Mutating a minibinder against an extradiol dioxygenase

The starting design was a 65-residue minibinder that laid one of its strands along a loop of the target, an extradiol dioxygenase from a Chloroflexota bacterium. None of these binders was made or assayed, and all structures and binding effects described here are computed.

Target sequence: MSGLISGAHVMIFSRDPEADRTFFKDVLGLDSVDSGAGWLIFALPPTEVGIHPTDEAEHHQLYLLCEDIETTARELAGKGVLLKRPFDEARWGRVTEITLPGGGRIGLYQAKHPLAHRRTESSAAQR

Starting binder: GIKLAYIHEEGDKEVIEVTYDDKDATAESVANILRKHGQAQALKNIIKAELIKTKDGVIVKFYKN

Computed backbone of the complex, before any changes:
């Protein structure tokens, strides 16, 4: 990061924030910091942003990425996580939705496109 | 334990479908397992459940309005 932007902070607005925080902590296994009184903020894996056209009101969405959606789905199913099936098969990925304990939904997909953050991983793998 | 759990559509209805590897499981026992895994909110508004016995266990379908 060379100066203007140092990271991103994503907000999920939940009807049951404690249940959703427990999901991110215990099911997704993400590290966190406590910003006060149990308000956990989770470290996401490397992220990217895509800009997609729309004819509707401006909005944004969150998708988590996985390396192998079939393996990820089997592991999550064993933990009682509900994913939408069948998976959507798009040119950019194999796509589903995670049902959060608080009742919301977030995306999950296996990418079929180059990942913006894999340039660093690709360099490391060449060594 | 849960072998498969997902949401899909049958006609115009949303369906939660669970494959569970205990042939003695009931729709209620599988629902309680899902609640223990944090899915109580997803199980609100269930209008019916079907249980299908399989060779290795059960499939339970929970239909949502």
């Amino acid at each position: 990061m060379s100066g203007l932007i140092s990271g991103a902070h994503v907000m999920i607005f939940s009807r049951d924030p404690e249940a959703d925080r427990t999901f991110f902590k215990d099911v997704l296994g993400l590290d966190s910091v406590d910003s006060g009184a149990g308000w956990l903020i989770f470290a996401l894996p490397p992220t990217e942003v895509g800009i997609h056209p729309t004819d509707e009101a401006e909005h944004h969405q969150l998708y988590l990425l996985c390396e192998d959606i079939e393996t990820t789905a089997r592991e999550l199913a064993g933990k009682g996580v509900l994913l939408k099936r069948p998976f959507d098969e798009a040119r950019w990925g194999r796509v589903t939705e995670i049902t959060l304990p608080g009742g919301g939904r977030i995306g999950l997909y296996q990418a079929k496109h180059p990942l913006a953050h894999r340039r660093t991983e690709s360099s490391a793998a060449q060594r | 334990g849960i072998k498969l759990a997902y949401i899909h559509e049958e006609g115009d209805k949303e369906v939660i479908e669970v494959t569970y590897d205990d042939k003695d499981a009931t729709a209620e026992s599988v629902a309680n397992i899902l609640r223990k895994h944090g899915q109580a909110q997803a199980l609100k508004n269930i209008i019916k459940a079907e249980l299908i016995k399989t060779k290795d266990g059960v499939i339970v379908k929970f239909y949502k309005n």

On the binder's first strand, Ile7 formed backbone hydrogen bonds with the target's Leu83 and Arg85 and rested its side chain on Leu82. The binder's Ala5 and Tyr6 lay against the target's Ala77 and Arg85, respectively. From the second strand, Glu14 made a salt bridge to the target's Arg105, while Ile16 met its Leu82.

Two binder helices completed the interface. His37, on the first, lay against the target's Lys79 and Gly80 and hydrogen bonded to the Lys79 backbone. On the second, Gln39 hydrogen bonded to the backbone of the target's Gly80 and leaned on Leu82, and Gln41 sat against the target's Gly102 and Gly103. Each new design was compared with the baseline, meaning the best design up to that point.

The first mutation, Q41N in the second helix, was predicted to bind better. Glutamine had simply rested against the target's Gly102 and Gly103. Asparagine, one carbon shorter, kept the Gly102 contact and made a hydrogen bond to the backbone of the target's Pro101. A glycine-rich loop offers mostly backbone to a partner, and the shorter amide probably had the right reach for it. Q41N entered the baseline.

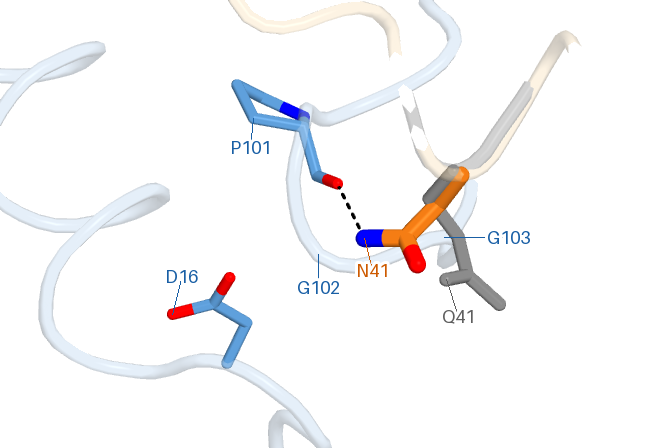
Q41N beside the target's Pro101, Gly102 and Gly103, with the old side chain in gray, the new one in orange and target residues in blue. In every panel, a dashed line is a polar contact in that particular model; the text counts only contacts that most of the models share.

Y6F, on the first strand, left predicted binding about the same. Phenylalanine lay against the target's Arg85 just as tyrosine had, which suggests that the ring supplied the contact and the hydroxyl added little. The baseline kept Tyr6.

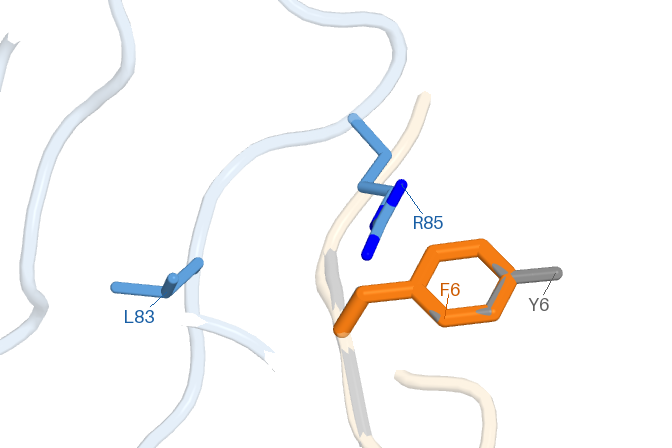
Y6F with the target's Leu83 and Arg85.

One position along, I7L gave a predicted loss. Like isoleucine, leucine touched the target's Leu82 and kept the backbone hydrogen bonds to Leu83 and Arg85, so the contacts did not explain the difference. Ile7 stayed.

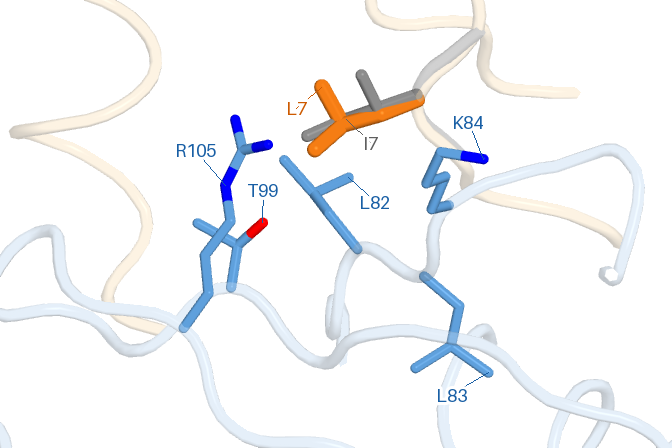
I7L near the target's Leu82, Leu83 and Lys84.

Q39Y, in the second helix, ranked far worse and was dropped. Glutamine had both hydrogen bonded to the backbone of the target's Gly80 and leaned on Leu82. With tyrosine, the complex could not be modelled reliably enough to describe new contacts. A bulky ring may be a poor substitute for a slender amide so close to the target's backbone.

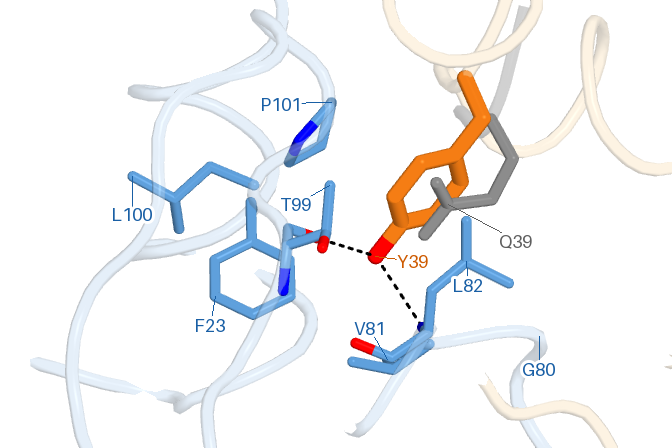
Q39Y with the target's Gly80, Val81 and Leu82.

Back on the first strand, L4D was expected to enhance affinity. Leucine had only grazed the target's Ala77, whereas aspartate formed a salt bridge with its Arg85. The binder's Ile2 also settled against the target's Gly78. The likely benefit came from trading an underused hydrophobic side chain for a negative charge within reach of a positive one. The baseline now carried L4D and Q41N.

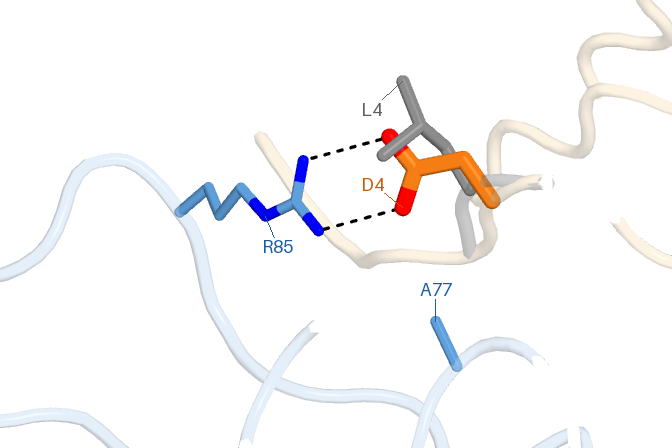
L4D with the target's Ala77 and Arg85.

A42N, in the second helix, was predicted to bind worse. Alanine had made only faint contact with the target's Leu82 and Thr99, and asparagine pressed more fully on both. However, the binder's Glu14 lost its salt bridge to the target's Arg105, and Gln39 lay against the target's Gly80 without its former hydrogen bond. The extra bulk may have nudged the binder out of position. Ala42 was retained.

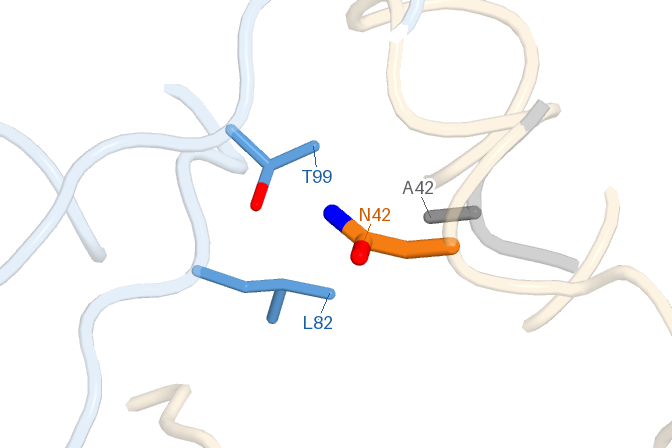
A42N beside the target's Leu82 and Thr99.

On the second strand, I16L was expected to reduce affinity. Either side chain reached the target's Leu82, but with leucine the hydrogen bond from the binder's Gln39 to the target's Gly80 disappeared. Ile16 and Gln39 both touched Leu82, so a change in branching at one could plausibly unsettle the other. The baseline kept isoleucine.

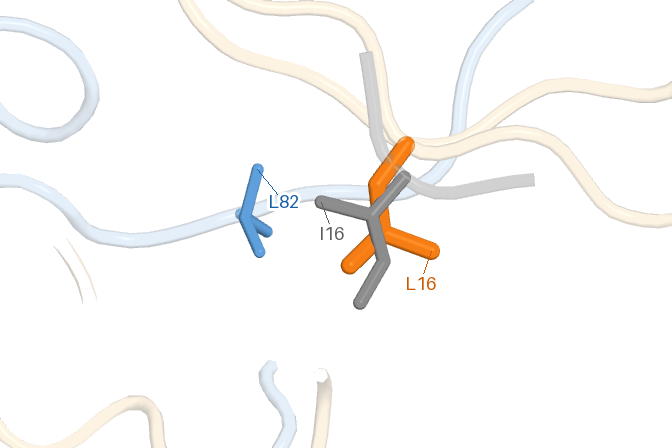
I16L next to the target's Leu82.

D4S produced a large predicted loss. Serine gave up the salt bridge to the target's Arg85 and merely brushed Ala77, and the binder's Ile2 came away from the target's Gly78. A small polar group was apparently no replacement for the charge, and Asp4 remained.

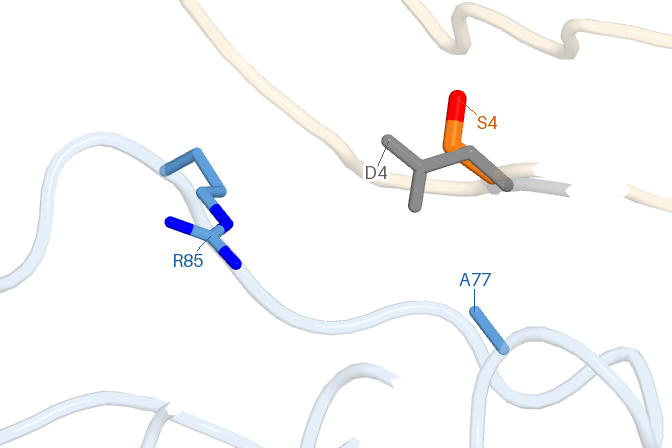
D4S with the target's Ala77 and Arg85.

With I7F, the design ranked about level with the baseline. Phenylalanine preserved the backbone hydrogen bonds and spread beyond the target's Leu82 to touch Leu83, Lys84 and Arg105. There seemed to be room for a ring here, but the wider contact brought no predicted gain, so it was not adopted.

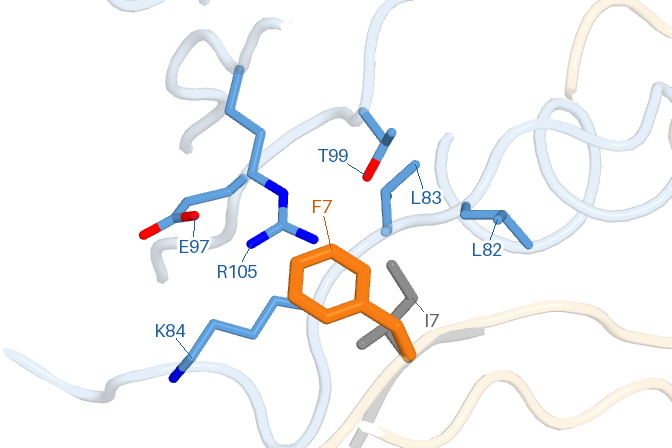
I7F among the target's Leu82, Leu83, Lys84 and Arg105.

D4A ranked worse and was set aside. Like serine, alanine only skimmed the target's Ala77, and both the salt bridge to Arg85 and the binder's Ile2 contact with Gly78 were lost. This again pointed to the value of aspartate's charge, although the contacts did not show why alanine cost less than serine.

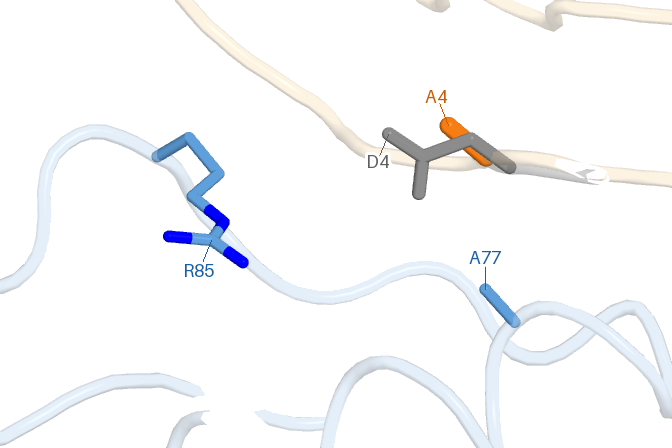
D4A with the target's Ala77 and Arg85.

The neighboring mutation A5Y was predicted to bind far worse. Alanine had sat against the target's Ala77. Tyrosine instead lay across its Gly80, Val81 and Leu82 and hydrogen bonded to the Gly80 backbone, while the binder's Ile2 left the target's Gly78. Despite the new contacts, the ring probably disturbed how the start of the strand rested on the target's helix. Ala5 stayed.

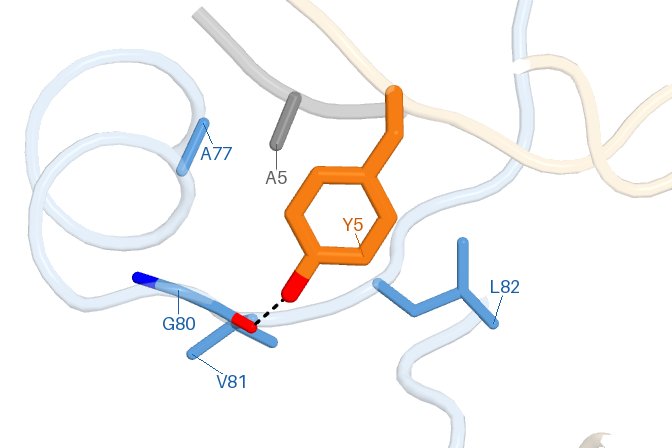
A5Y with the target's Ala77, Gly80, Val81 and Leu82.

For G38L, in the loop between the binder's helices, the prediction was a large loss. Glycine had lightly touched the target's Pro101, and leucine lay on its Gly80 and Leu82. Meanwhile the binder's Ala5 parted from the target's Ala77, Glu14 lost its salt bridge to Arg105, and Gln39 lost its hydrogen bond to Gly80. Such scattered changes suggest that the whole binder shifted, perhaps because this turn needed glycine's small size or unusual backbone freedom. The glycine was kept.

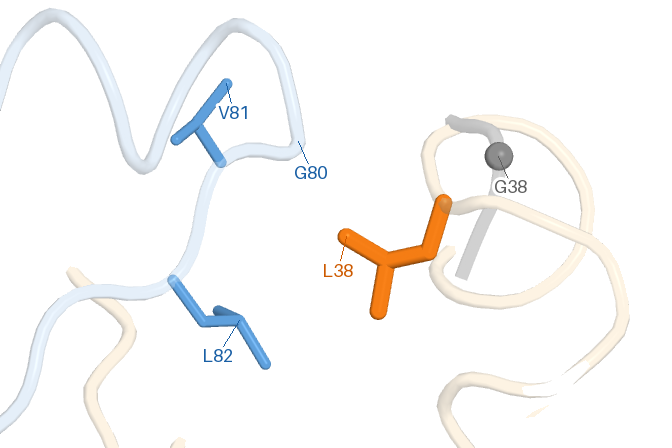
G38L with the target's Gly80, Val81 and Leu82, the old binder overlaid on the new pose.

A design combining K3L, D4E and A5P on the first strand ranked far worse. Lys3 had had no stable contact, and leucine there only brushed the target's Ala77, Gly78 and Gly80. Glu4 kept the negative charge but did not hold the salt bridge to the target's Arg85. Pro5 extended the old Ala77 contact to the target's Gly80 and Leu82, and the binder's Ile2 lost Gly78. The missing salt bridge and proline's tendency to distort strands are both plausible causes, but their effects could not be separated. None of these mutations was carried forward.

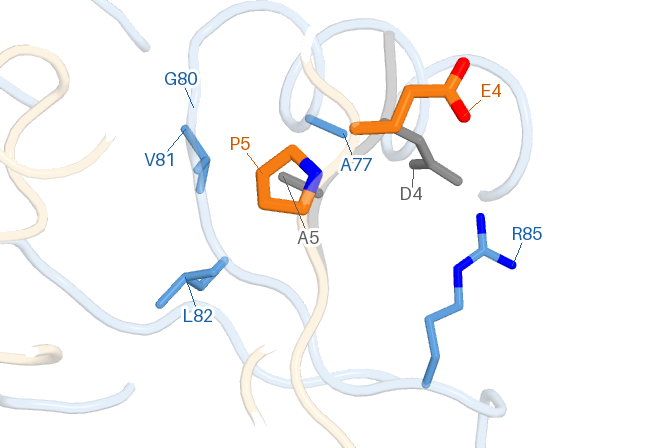
A5P and D4E with the target's Ala77, Gly80, Val81, Leu82 and Arg85.

Another combination on that strand, K3Q, Y6F and I7L, gave a predicted gain. Gln3, like the lysine before it, made no lasting contact with the target. Phe6 took over tyrosine's place against the target's Arg85, and Leu7 kept the backbone hydrogen bonds to Leu83 and Arg85 but no longer rested on Leu82. These contacts offered no clear reason for the gain. Y6F alone had been neutral and I7L alone had ranked worse, though both were tried before Asp4 was present. K3Q was never tried alone, so no single mutation can take the credit. All three joined the baseline.

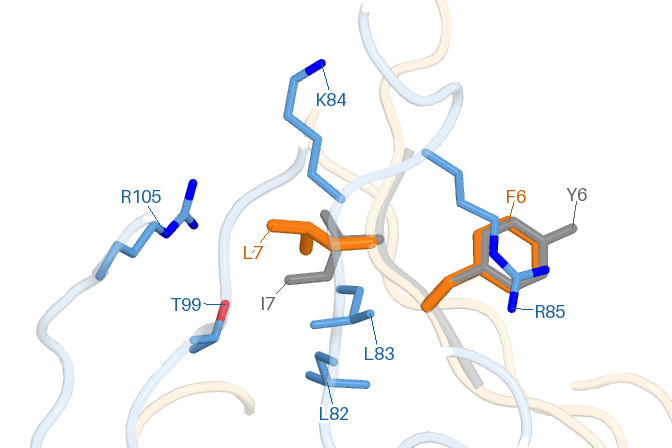
I7L and Y6F with the target's Leu82, Leu83, Lys84 and Arg85.

A42Y was expected to reduce affinity sharply. Where alanine had hardly reached the target's Leu82 and Thr99, tyrosine pressed on both and hydrogen bonded to Thr99. The new contacts did not account for the loss, but together with the asparagine result it suggested that this spot had little room for a larger side chain. The baseline was unchanged.

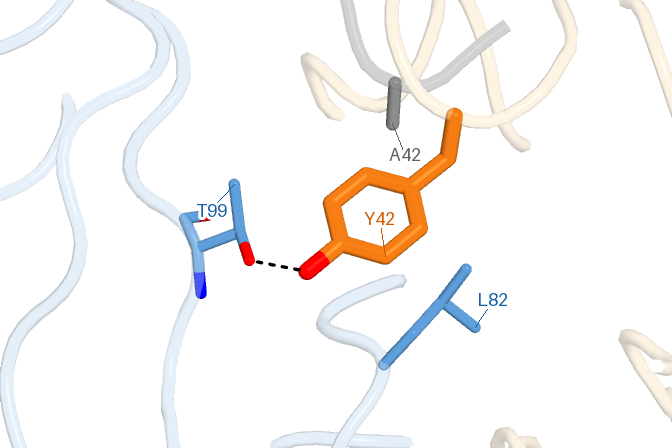
A42Y beside the target's Leu82 and Thr99.

Together, L7Q, L34V and A42L were predicted to bind far worse. Gln7 kept the strand's backbone hydrogen bonds, added one to the backbone of the target's Leu82, and touched Leu82 and Lys84. In the first helix, Val34 grazed the target's Leu82 where leucine had grazed Gly80, and in the second, Leu42 pressed on the target's Leu82 and Thr99. The binder's Ala5 also reached Leu82. Its Gln39 met the target's Val81 and switched its hydrogen bond from Gly80 to Leu82, while its Glu14 lost the salt bridge to Arg105. The disruption resembled that seen with A42N, but with several mutations at once, the blame could not be assigned to position 42. The design was discarded.

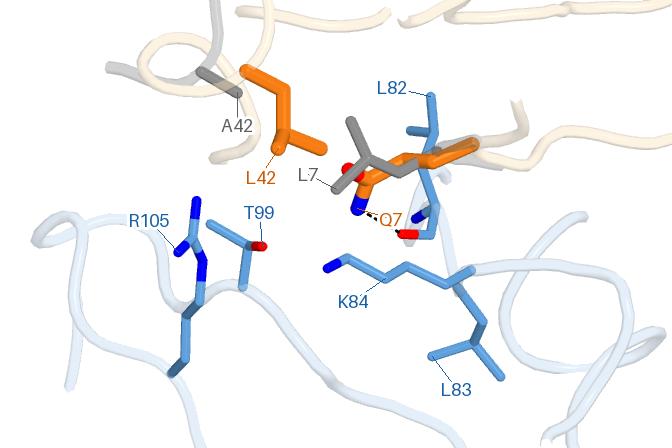
L7Q and A42L with the target's Leu82, Lys84, Thr99 and Arg105.

The best design overall therefore carried K3Q, L4D, Y6F, I7L and Q41N. It ranked far better than the starting design, and its interface was predicted with confidence.

Final binder: GIQDAFLHEEGDKEVIEVTYDDKDATAESVANILRKHGQANALKNIIKAELIKTKDGVIVKFYKN

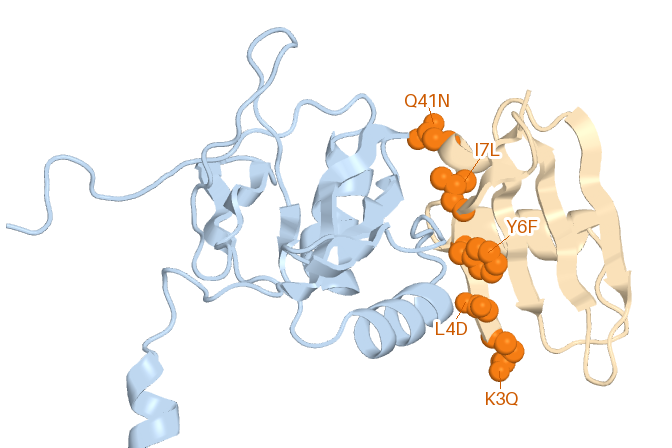
The whole final complex, with the target in pale blue, the binder in pale orange and the side chains that differ from the start as orange spheres.

Against this target, the predictions favor a binder strand that pairs through position 7 with the backbone of the target's Leu83 and Arg85. Isoleucine, phenylalanine and leucine all preserved that pairing, though leucine ranked well only alongside Gln3 and Phe6. The strand did best with aspartate at position 4 and an aromatic ring at position 6, both meeting the target's Arg85, and a small alanine at position 5 against its Ala77. On the second strand, the favored designs kept Glu14 paired with the target's Arg105 and isoleucine at position 16 against its Leu82.

From the binder's helices, the predictions favor polar side chains that reach the target's backbone: His37 to Lys79, Gln39 to Gly80 and the short Asn41 to Pro101. They disfavor removing the charge at binder position 4 and adding bulk at positions 5, 38, 39 or 42. Larger side chains often touched more of the target and still ranked worse, so a new contact is best judged by whether the existing salt bridges and hydrogen bonds survive it.